Q: The target is diaminohydroxyphosphoribosylamino-pyrimidine deaminase from Buchnera aphidicola, possibly just one domain of it, and the binder is a small three-helix protein. All structures and binding outcomes discussed here are computed predictions, and nothing has been measured.
Target sequence: MKDRFYMTRAIKLSKLGEFTTSPNPNVGCVIVQNKKIVGEGWHKKYGENHAEINALNMAGEKAKGSTAYITLEPCNHFGKTPPCCDAIIQSGIKNVIISSLDPNPKVSGKGVLYLRKKGISVKIGLMSKESQKYNKGFFKRMRTGLP
Starting binder sequence: MELSEEEKEAEEYFKLFVKKSAKYLKRARKILKKLEGKKDAEKEAEEFVKKYEEFGDDIMAFLQYTGGKYKELIKLYMKLEDIYMAIGQILILQ

The two are predicted to dock like this:
Amino acid sequence: MKDRFYMTRAIKLSKLGEFTTSPNPNVGCVIVQNKKIVGEGWHKKYGENHAEINALNMAGEKAKGSTAYITLEPCNHFGKTPPCCDAIIQSGIKNVIISSLDPNPKVSGKGVLYLRKKGISVKIGLMSKESQKYNKGFFKRMRTGLP
Amino acid sequence: MELSEEEKEAEEYFKLFVKKSAKYLKRARKILKKLEGKKDAEKEAEEFVKKYEEFGDDIMAFLQYTGGKYKELIKLYMKLEDIYMAIGQILILQ
Repeated sequence: MKDRFYMTRAIKLSKLGEFTTSPNPNVGCVIVQNKKIVGEGWHKKYGENHAEINALNMAGEKAKGSTAYITLEPCNHFGKTPPCCDAIIQSGIKNVIISSLDPNPKVSGKGVLYLRKKGISVKIGLMSKESQKYNKGFFKRMRTGLP
Repeated sequence: MELSEEEKEAEEYFKLFVKKSAKYLKRARKILKKLEGKKDAEKEAEEFVKKYEEFGDDIMAFLQYTGGKYKELIKLYMKLEDIYMAIGQILILQ
């Protein structure tokens, strides 16, 4: 299924960000138009743009009418940077697929509702278990390949 | 300060992953070249993708367990993932 292929990439980007640029990035984003990735990103450093913004910057005008695959519900509140929901809306993205809602109960679901209110199709839950998978038996599985 | 048994075991896994990653990269590059040249390689590519997915998951699990200590392996994993995406994209579009 194409949706799982693109969400898998977004999840891997979110995990790679932990090791390459920032101590706690937990968001990856992939933007797809006409079966091609036109933008992708993760949070690179504290104080820099979020995953969604990096992906939108890469996609440019190709974001219009596209589908965004996002590992975590985009924010709709102001902080140090403008809300990612507003950037998504302004880009012309038509469909958003979210793996996990924001775990903070004070804001959970608000990004989804805001995007939908602005006419964007939003689906939730794709591969949420895969992004949260507990790696039981890691050493046992690894040792089966060693003498 | 001597390495613990866990640290010694991790170093052995790291070396194994680096060696296997080089083999997977070499194979993946050959497969991608065949696919881009429109040679009949779809079955070969599907078999590679299945094997790589298990191996790639093992690398990620190891990187998470070791807290990203092994930067060379992170770089190799990124290369593998990029070429996996390129192969996978071709298979999906067909």
The starting binder is the first reference. Would it bind better or worse after E to N at position 9 together with Y to W at position 65?

A: Neither; predicted binding is similar, so the reference stays as it is. Binder E9, on helix 1, forms a salt bridge with target R143, and N9 has no steady contact to replace it. Y65, on helix 2, packs on target F139, and W65 does the same. One aromatic ring standing in for another probably preserves that contact, while the lost salt bridge seems to matter little in this pairing.

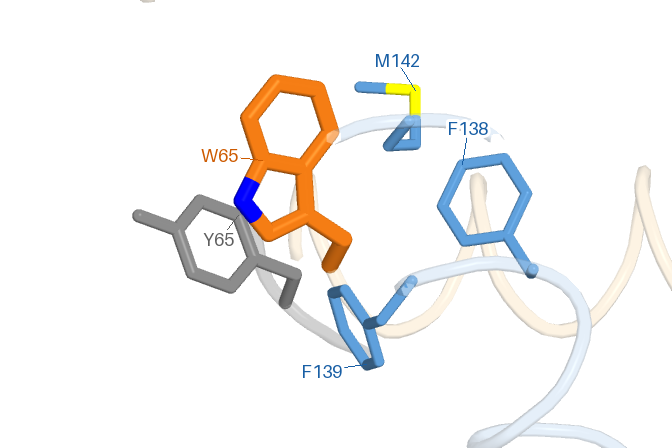
Y to W at position 65 of the binder, with the old side chain in gray, the new one in orange and target residues F138, F139 and M142 in blue. In every panel, a dashed line is a polar contact in that particular model; the description keeps to bonds found in a majority of the models.

Q: Next, helix 3. If I introduce I to L at position 74 and L to N at position 93, does binding go down?

A: No, it is predicted to go up, and both mutations carry forward into the new reference. L74 keeps the packing on target F19 that I74 had. At the end of the helix, L93 only packs on target K35; N93 still packs there, and its side chain also hydrogen-bonds to K35's backbone. Elsewhere, binder Q64 gains a hydrogen bond to target N135. The polar asparagine probably suits an exposed backbone better than leucine does, but the two mutations came together, so neither can claim the gain.

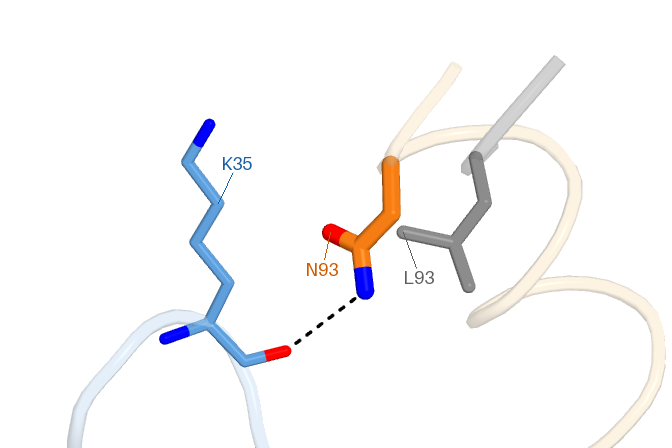
L to N at position 93 of the binder, beside target residue K35.

Q: Would ordering E to Y at position 81, G to L at position 88 and Q to E at position 89 give me a better binder than the reference?

A: No, a far worse one is predicted, and the reference is unchanged. All three positions are on helix 3. In the reference, E81 packs on target K12 and forms a salt bridge with it, G88 makes only slight contact with F5, and the Q89 side chain hydrogen-bonds to Y6 and to the backbone of K35. With the mutations, the model no longer places the binder reliably, so there are no new contacts to read. Losing a negative charge opposite K12 is a plausible part of the damage, though the three effects can't be separated.

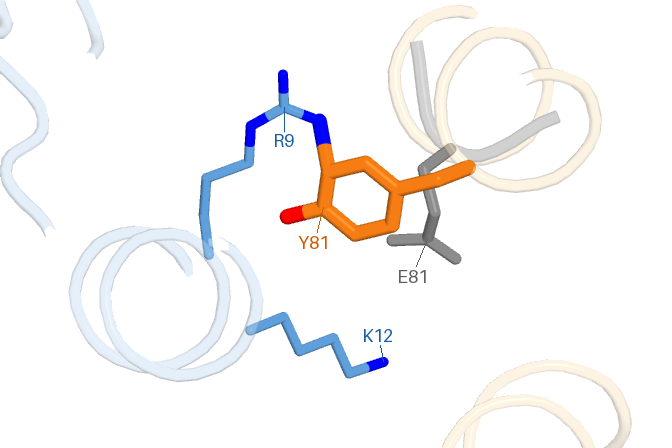
E to Y at position 81 of the binder, near target residues R9 and K12.

Q: What verdict would you give A to L at position 61, K to R at position 71 and D to E at position 82?

A: Unfavourable; predicted binding drops sharply and none of the three is kept. A61, in helix 2, packs on target F138. K71, early in helix 3, only grazes F19. D82, further along helix 3, forms a salt bridge with R9 while sitting close to the like-charged E40. The variant has no dependable predicted pose. K to R and D to E both preserve charge, so the added bulk at 61 is a reasonable suspect, but this round doesn't prove it.

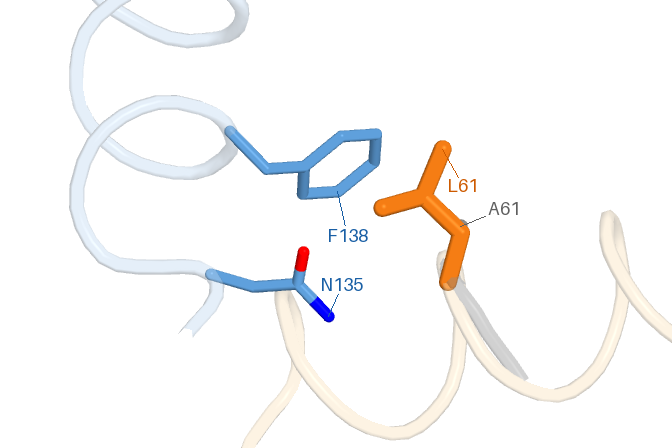
A to L at position 61 of the binder, laid onto the earlier design's pose, with target residues N135 and F138.

Q: I need a binder at least as good as the reference. Does the variant with Y to A at position 65 clear that bar?

A: Yes, and it is predicted to surpass it, so A65 joins the reference. Y65 packs on target F138, F139 and M142, whereas A65 touches only F139. Its neighbours make up the difference: binder E9 and T66 now pack on F139, and Y13 packs on F138. The likely reason is size, with a smaller side chain letting the surrounding residues settle against the target's aromatic rings. This mutation was made alone, so the gain belongs to it.

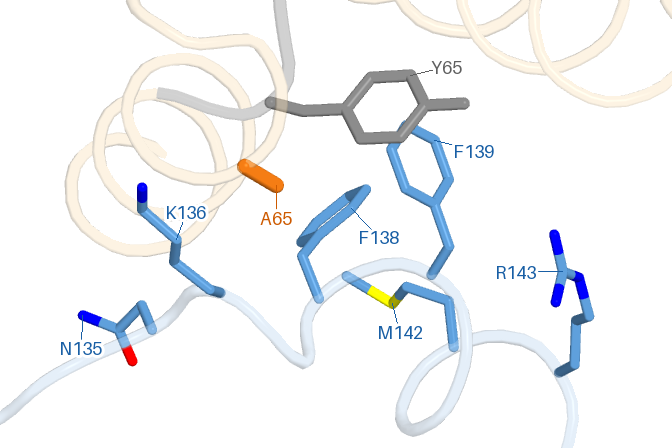
Y to A at position 65 of the binder, among target residues N135, K136, F138, F139, M142 and R143.

Q: Would the binder bind better or worse after E to L at position 9?

A: Neither; it is expected to be about the same, and E9 stays. In the current reference E9 packs on target F139 and forms a salt bridge with R143. L9 gives up the salt bridge but packs on both residues. Around it, binder E6 gains packing on F139 as Y13 loses its own. Greasy contact apparently compensates for the lost charge pairing.

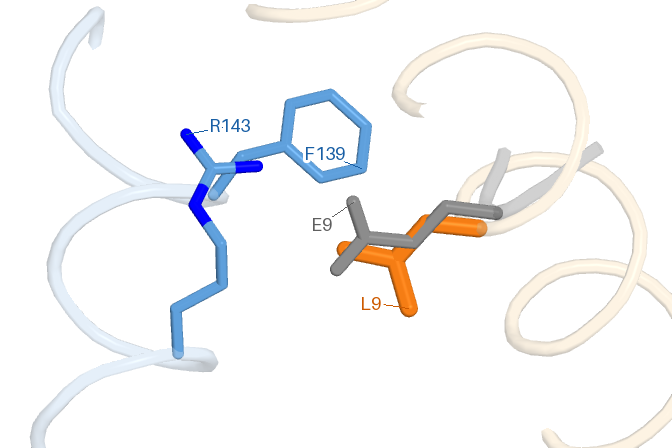
E to L at position 9 of the binder, with target residues F139 and R143.

Q: So if I introduce that same E to L at position 9 along with Y to T at position 13, does binding go down?

A: Yes, it is predicted to drop, and the reference doesn't change. Y13, on helix 1, packs on target F138, F139 and M142, while T13 has no steady contact with the target. L9 now makes only slight contact with F139 and R143. Since E to L at 9 is neutral by itself, the loss points to position 13, at least when L9 is present. Threonine is probably too small to replace a tyrosine ring against this greasy patch.

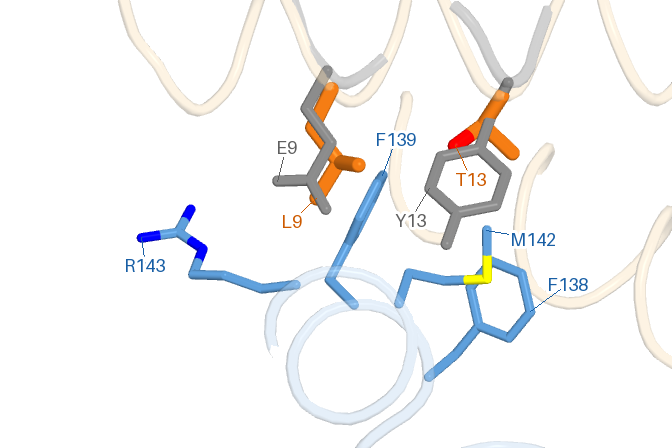
E to L at position 9 and Y to T at position 13 of the binder, with target residues F138, F139, M142 and R143.

Q: Would ordering A to S at position 61 give me a better binder than I have now?

A: No, an equivalent one by prediction, so A61 remains in the reference. A61 packs on target N135 and F138. S61 keeps F138, loses N135, and gains a side-chain hydrogen bond to R141. Serine is nearly as small as alanine, so it likely fits the same space, with the new hydrogen bond offsetting the lost packing.

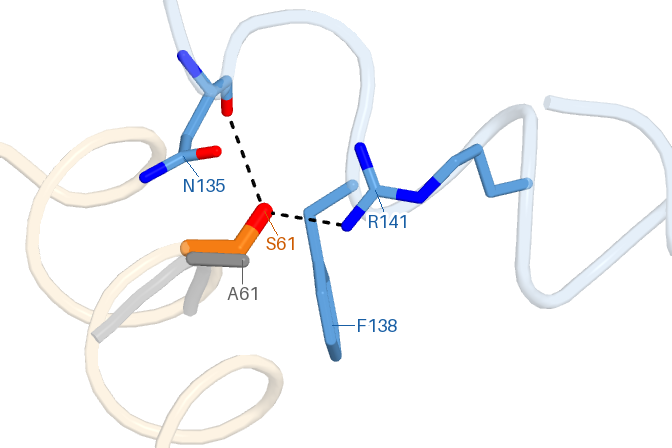
A to S at position 61 of the binder, with target residues N135, F138 and R141.

Q: What verdict would you give A to D at position 10, F to W at position 62 and D to H at position 82?

A: Unfavourable; predicted binding falls a long way, and all three are dropped. A10 packs on target F139 and F62 on F138 and F139, but D10 and W62 have no steady contact. H82 only brushes R9, where D82 has a salt bridge. The damage spreads to helix 1, where E9 loses both its contacts and Y13 loses F138. A charged aspartate placed against F139's greasy ring is one likely problem, but the round doesn't show which mutation does the most harm.

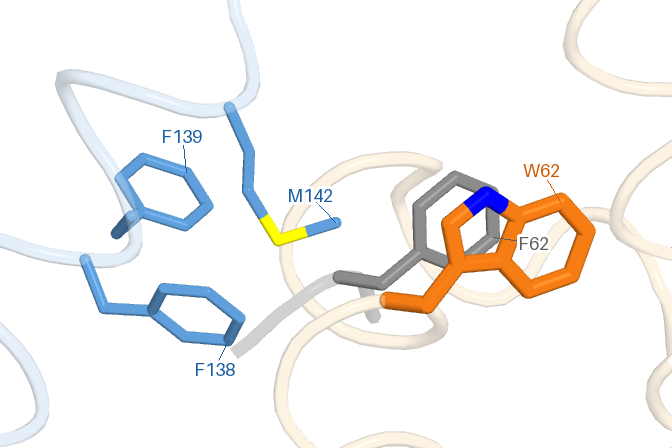
F to W at position 62 of the binder, near target residues F138, F139 and M142.

Q: I need a binder at least as good as the reference. Does K to H at position 71 with M to K at position 85 clear that bar?

A: No, it is predicted to fall short, and the reference stands. Position 71 has no steady target contact before or after. On helix 3, M85 packs on target F5 and R9; K85 loses F5, still packs on R9, and adds packing on I37 and a salt bridge with E40. Nearby, Q89 gives up Y6 and the backbone of K35 for F5 and the backbone of I37, and the backbone of E81 gains a hydrogen bond to R9. The new salt bridge doesn't rescue the design, perhaps because K85 also puts a positive charge close to R9.

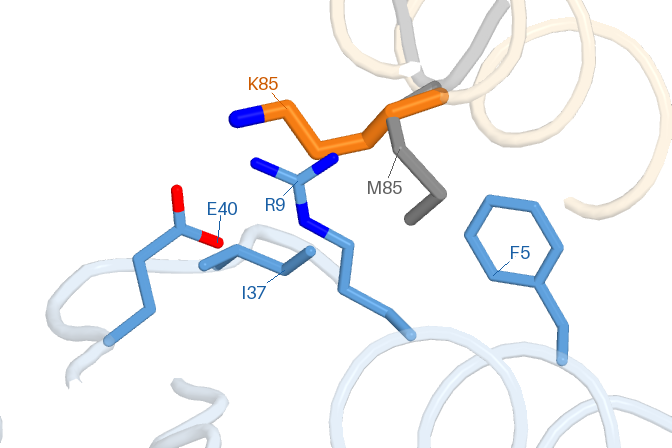
M to K at position 85 of the binder, among target residues F5, R9, I37 and E40.

Q: Would the binder bind better or worse after E to P at position 54 and Q to M at position 64?

A: Neither; the prediction is similar binding, and neither mutation is carried forward. Position 54, on helix 2, doesn't touch the target in either version. Q64 hydrogen-bonds to target E18 and N135 and packs on E18. M64 swaps all of that for packing on K15, F19 and Y134, while binder Q89 loses its packing on Y6. Greasy contact seems able to stand in for polar contact at 64, though proline's own effect remains hidden in the pair.

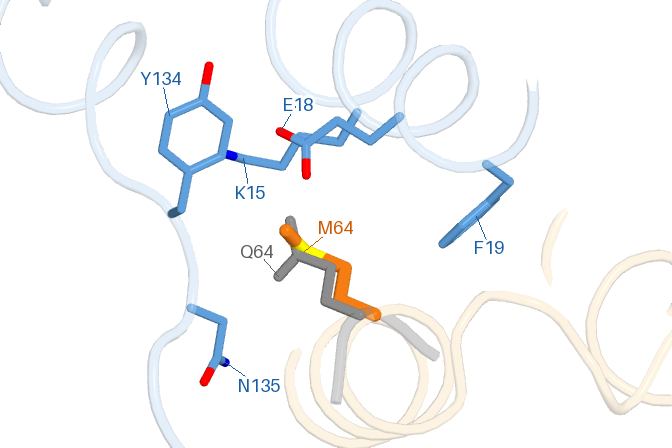
Q to M at position 64 of the binder, with target residues K15, E18, F19, Y134 and N135.

Q: So if I introduce D to E at position 58, does binding go down?

A: No, it is predicted to hold steady, and D58 stays in the reference. D58, on helix 2, packs on target M142; E58 loses that and makes only slight contact with F138. The charge is unchanged and the contact was modest to begin with, which probably explains the flat result.

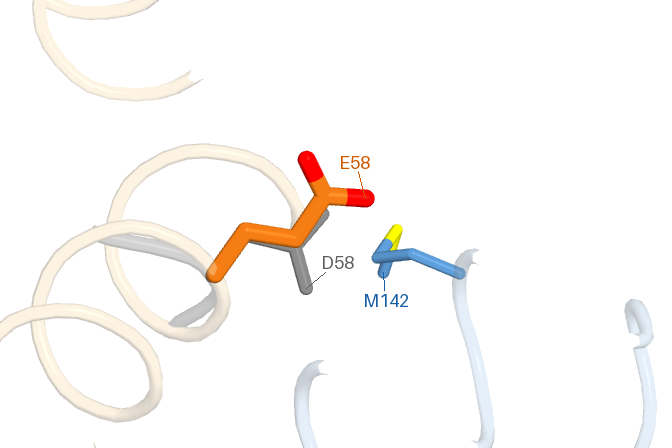
D to E at position 58 of the binder, beside target residue M142.

Q: Would ordering Y to R at position 77 give me a better binder than I have now?

A: No, a far worse one is predicted, and Y77 is retained. On helix 3, Y77 packs on target L16. With R77 the model can't settle the binder in a reliable position. Arginine loses the aromatic ring and adds a positive charge near target K12, a likely clash of like charges. The mutation is alone here, so the large loss is its own.

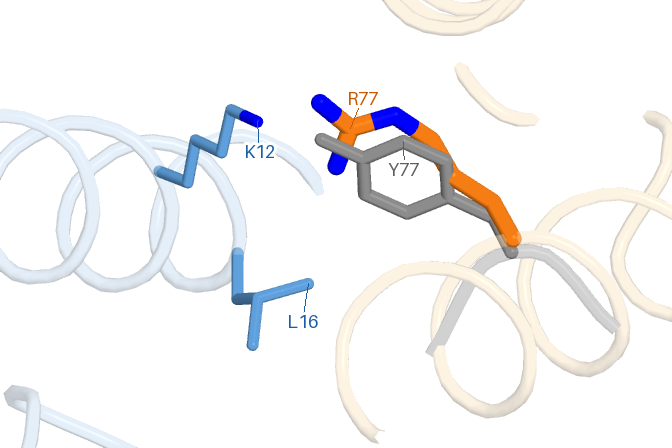
Y to R at position 77 of the binder, near target residues K12 and L16.

Q: What verdict would you give A to V at position 61 and A to Q at position 65?

A: Unfavourable; predicted binding goes down heavily, and both alanines stay. V61 trades target N135 for Y134 while keeping F138. Q65 moves from F139 to F138, and binder Q89 gains packing on F5. So contacts persist, and they don't explain so large a fall. Both new side chains are bulkier than alanine, which may crowd this part of helix 2, but the pair can't be split.

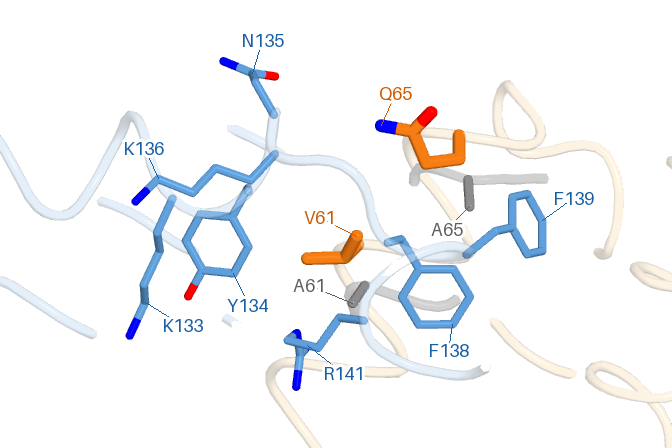
A to V at position 61 and A to Q at position 65 of the binder, among target residues K133, Y134, N135, K136, F138, F139 and R141.

Q: I need a binder at least as good as the reference. Does E to I at position 42, with A to S at position 61 and Q to M at position 64, clear that bar?

A: Yes, and it is predicted to surpass it, so all three enter the reference. I42, like E42, has no steady target contact. S61 packs on target F138 and its side chain hydrogen-bonds to R141. M64 replaces Q64's polar contacts with packing on K15, F19, Y134 and N135. Nearby, binder D57 gains a salt bridge with K133 and packing on Y134, which M60 also reaches. S61 alone was neutral, and so was M64 alongside P54, so the gain may come from the combination; no single mutation earns the credit.

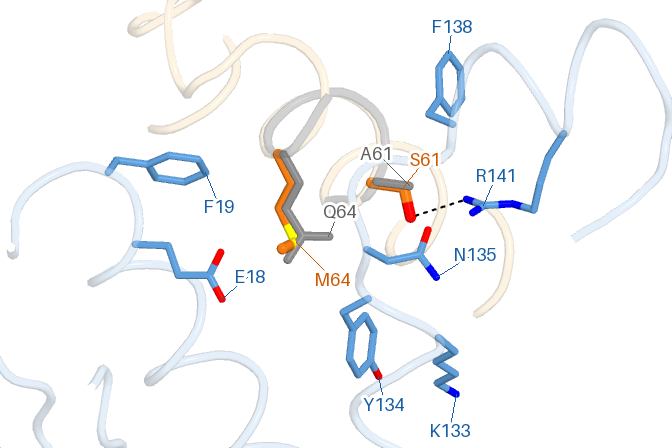
A to S at position 61 and Q to M at position 64 of the binder, with target residues E18, F19, K133, Y134, N135, F138 and R141.

Q: Would the binder bind better or worse after Y to F at position 77 and I to T at position 92?

A: Far worse, according to the prediction, so neither is kept. Y77 now only lightly touches target K12 and L16, and F77 has no steady contact. I92, near the end of helix 3, packs on K2, F5 and Y6, while T92 keeps only K2. M64 loses N135 and N93 loses its hydrogen bond to the backbone of K35. New contacts from M60 to K12, Y84 to F5 and Q89 to the backbone of I37 don't compensate. Threonine is smaller and more polar than isoleucine, a poorer match for F5 and Y6, but the share owed to position 77 is unknown.

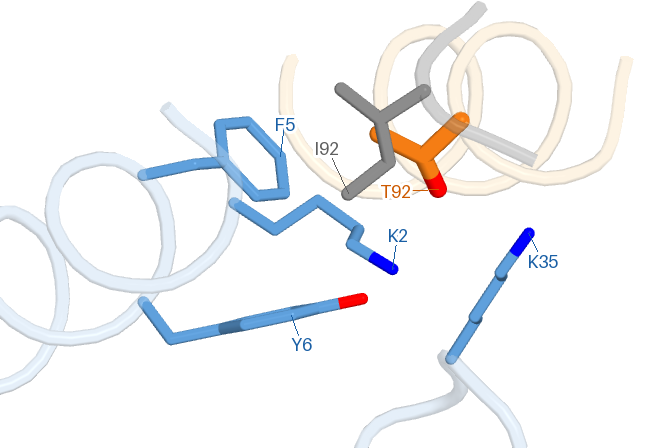
I to T at position 92 of the binder, with target residues K2, F5, Y6 and K35.

Q: So if I introduce E to D at position 81, does binding go down?

A: Yes, it is predicted to drop, and E81 stays. E81 packs on target K12 and forms a salt bridge with it. D81 keeps both and adds a salt bridge with R9, while Y84 gains packing on F5 and M64 loses N135. On contacts alone this looks no poorer, so they don't explain the loss. Aspartate's shorter side chain may simply suit the position less well.

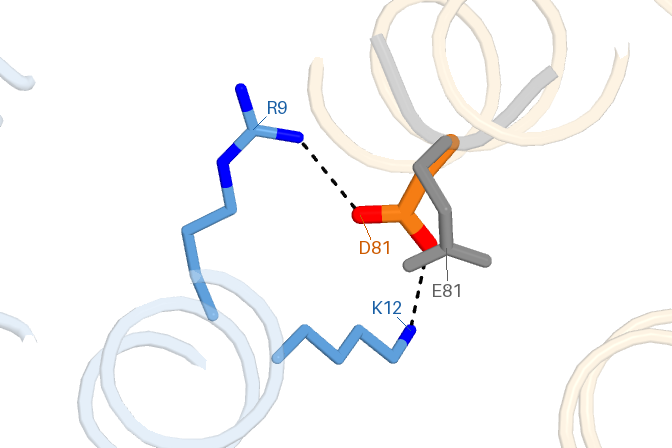
E to D at position 81 of the binder, with target residues R9 and K12.

Q: Which design is the overall best, and how does it compare with the starting binder?

A: It is the reference formed when I42, S61 and M64 joined L74, N93 and A65. It is predicted to bind far better than the starting binder, with a confidently modelled interface.
Best binder sequence: MELSEEEKEAEEYFKLFVKKSAKYLKRARKILKKLEGKKDAIKEAEEFVKKYEEFGDDIMSFLMATGGKYKELLKLYMKLEDIYMAIGQILINQ

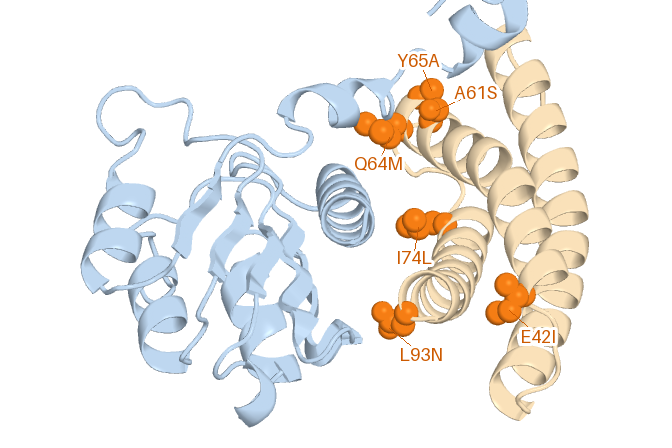
The whole final complex, with the target in pale blue, the binder in pale orange and the side chains that differ from the start as orange spheres.

Q: What does this target want from a binder?

A: The predictions favor greasy and aromatic side chains against the target's F138, F139 and M142. Y13 and F62 cover that patch, and exchanging Y13 for threonine looks costly. Between them, position 65 favors a small residue: alanine beats tyrosine, while tryptophan brought no gain. Position 61 also seems to want something small. Serine is tolerated, whereas leucine and valine appear only in variants that fared far worse, always with other mutations.

On helix 3, the predictions favor keeping Y77 by L16, with arginine there strongly disfavored. Glutamate is the best choice tried at 81, facing K12, and even aspartate loses ground. D82 pairs with R9, and both groups that replaced it did badly, though never in isolation. M85 and I92 give greasy contact around F5, and the variants with lysine at 85 or threonine at 92 lost binding. N93 suits the backbone of K35, and M64 works well with its present neighbours.

Positions 9 and 58 look more forgiving. What to avoid, then, is extra positive charge near K12 and R9, bulk at 61 and probably also at 65, and the assumption that more contacts mean tighter binding: D81 gains a salt bridge and is still predicted to be worse.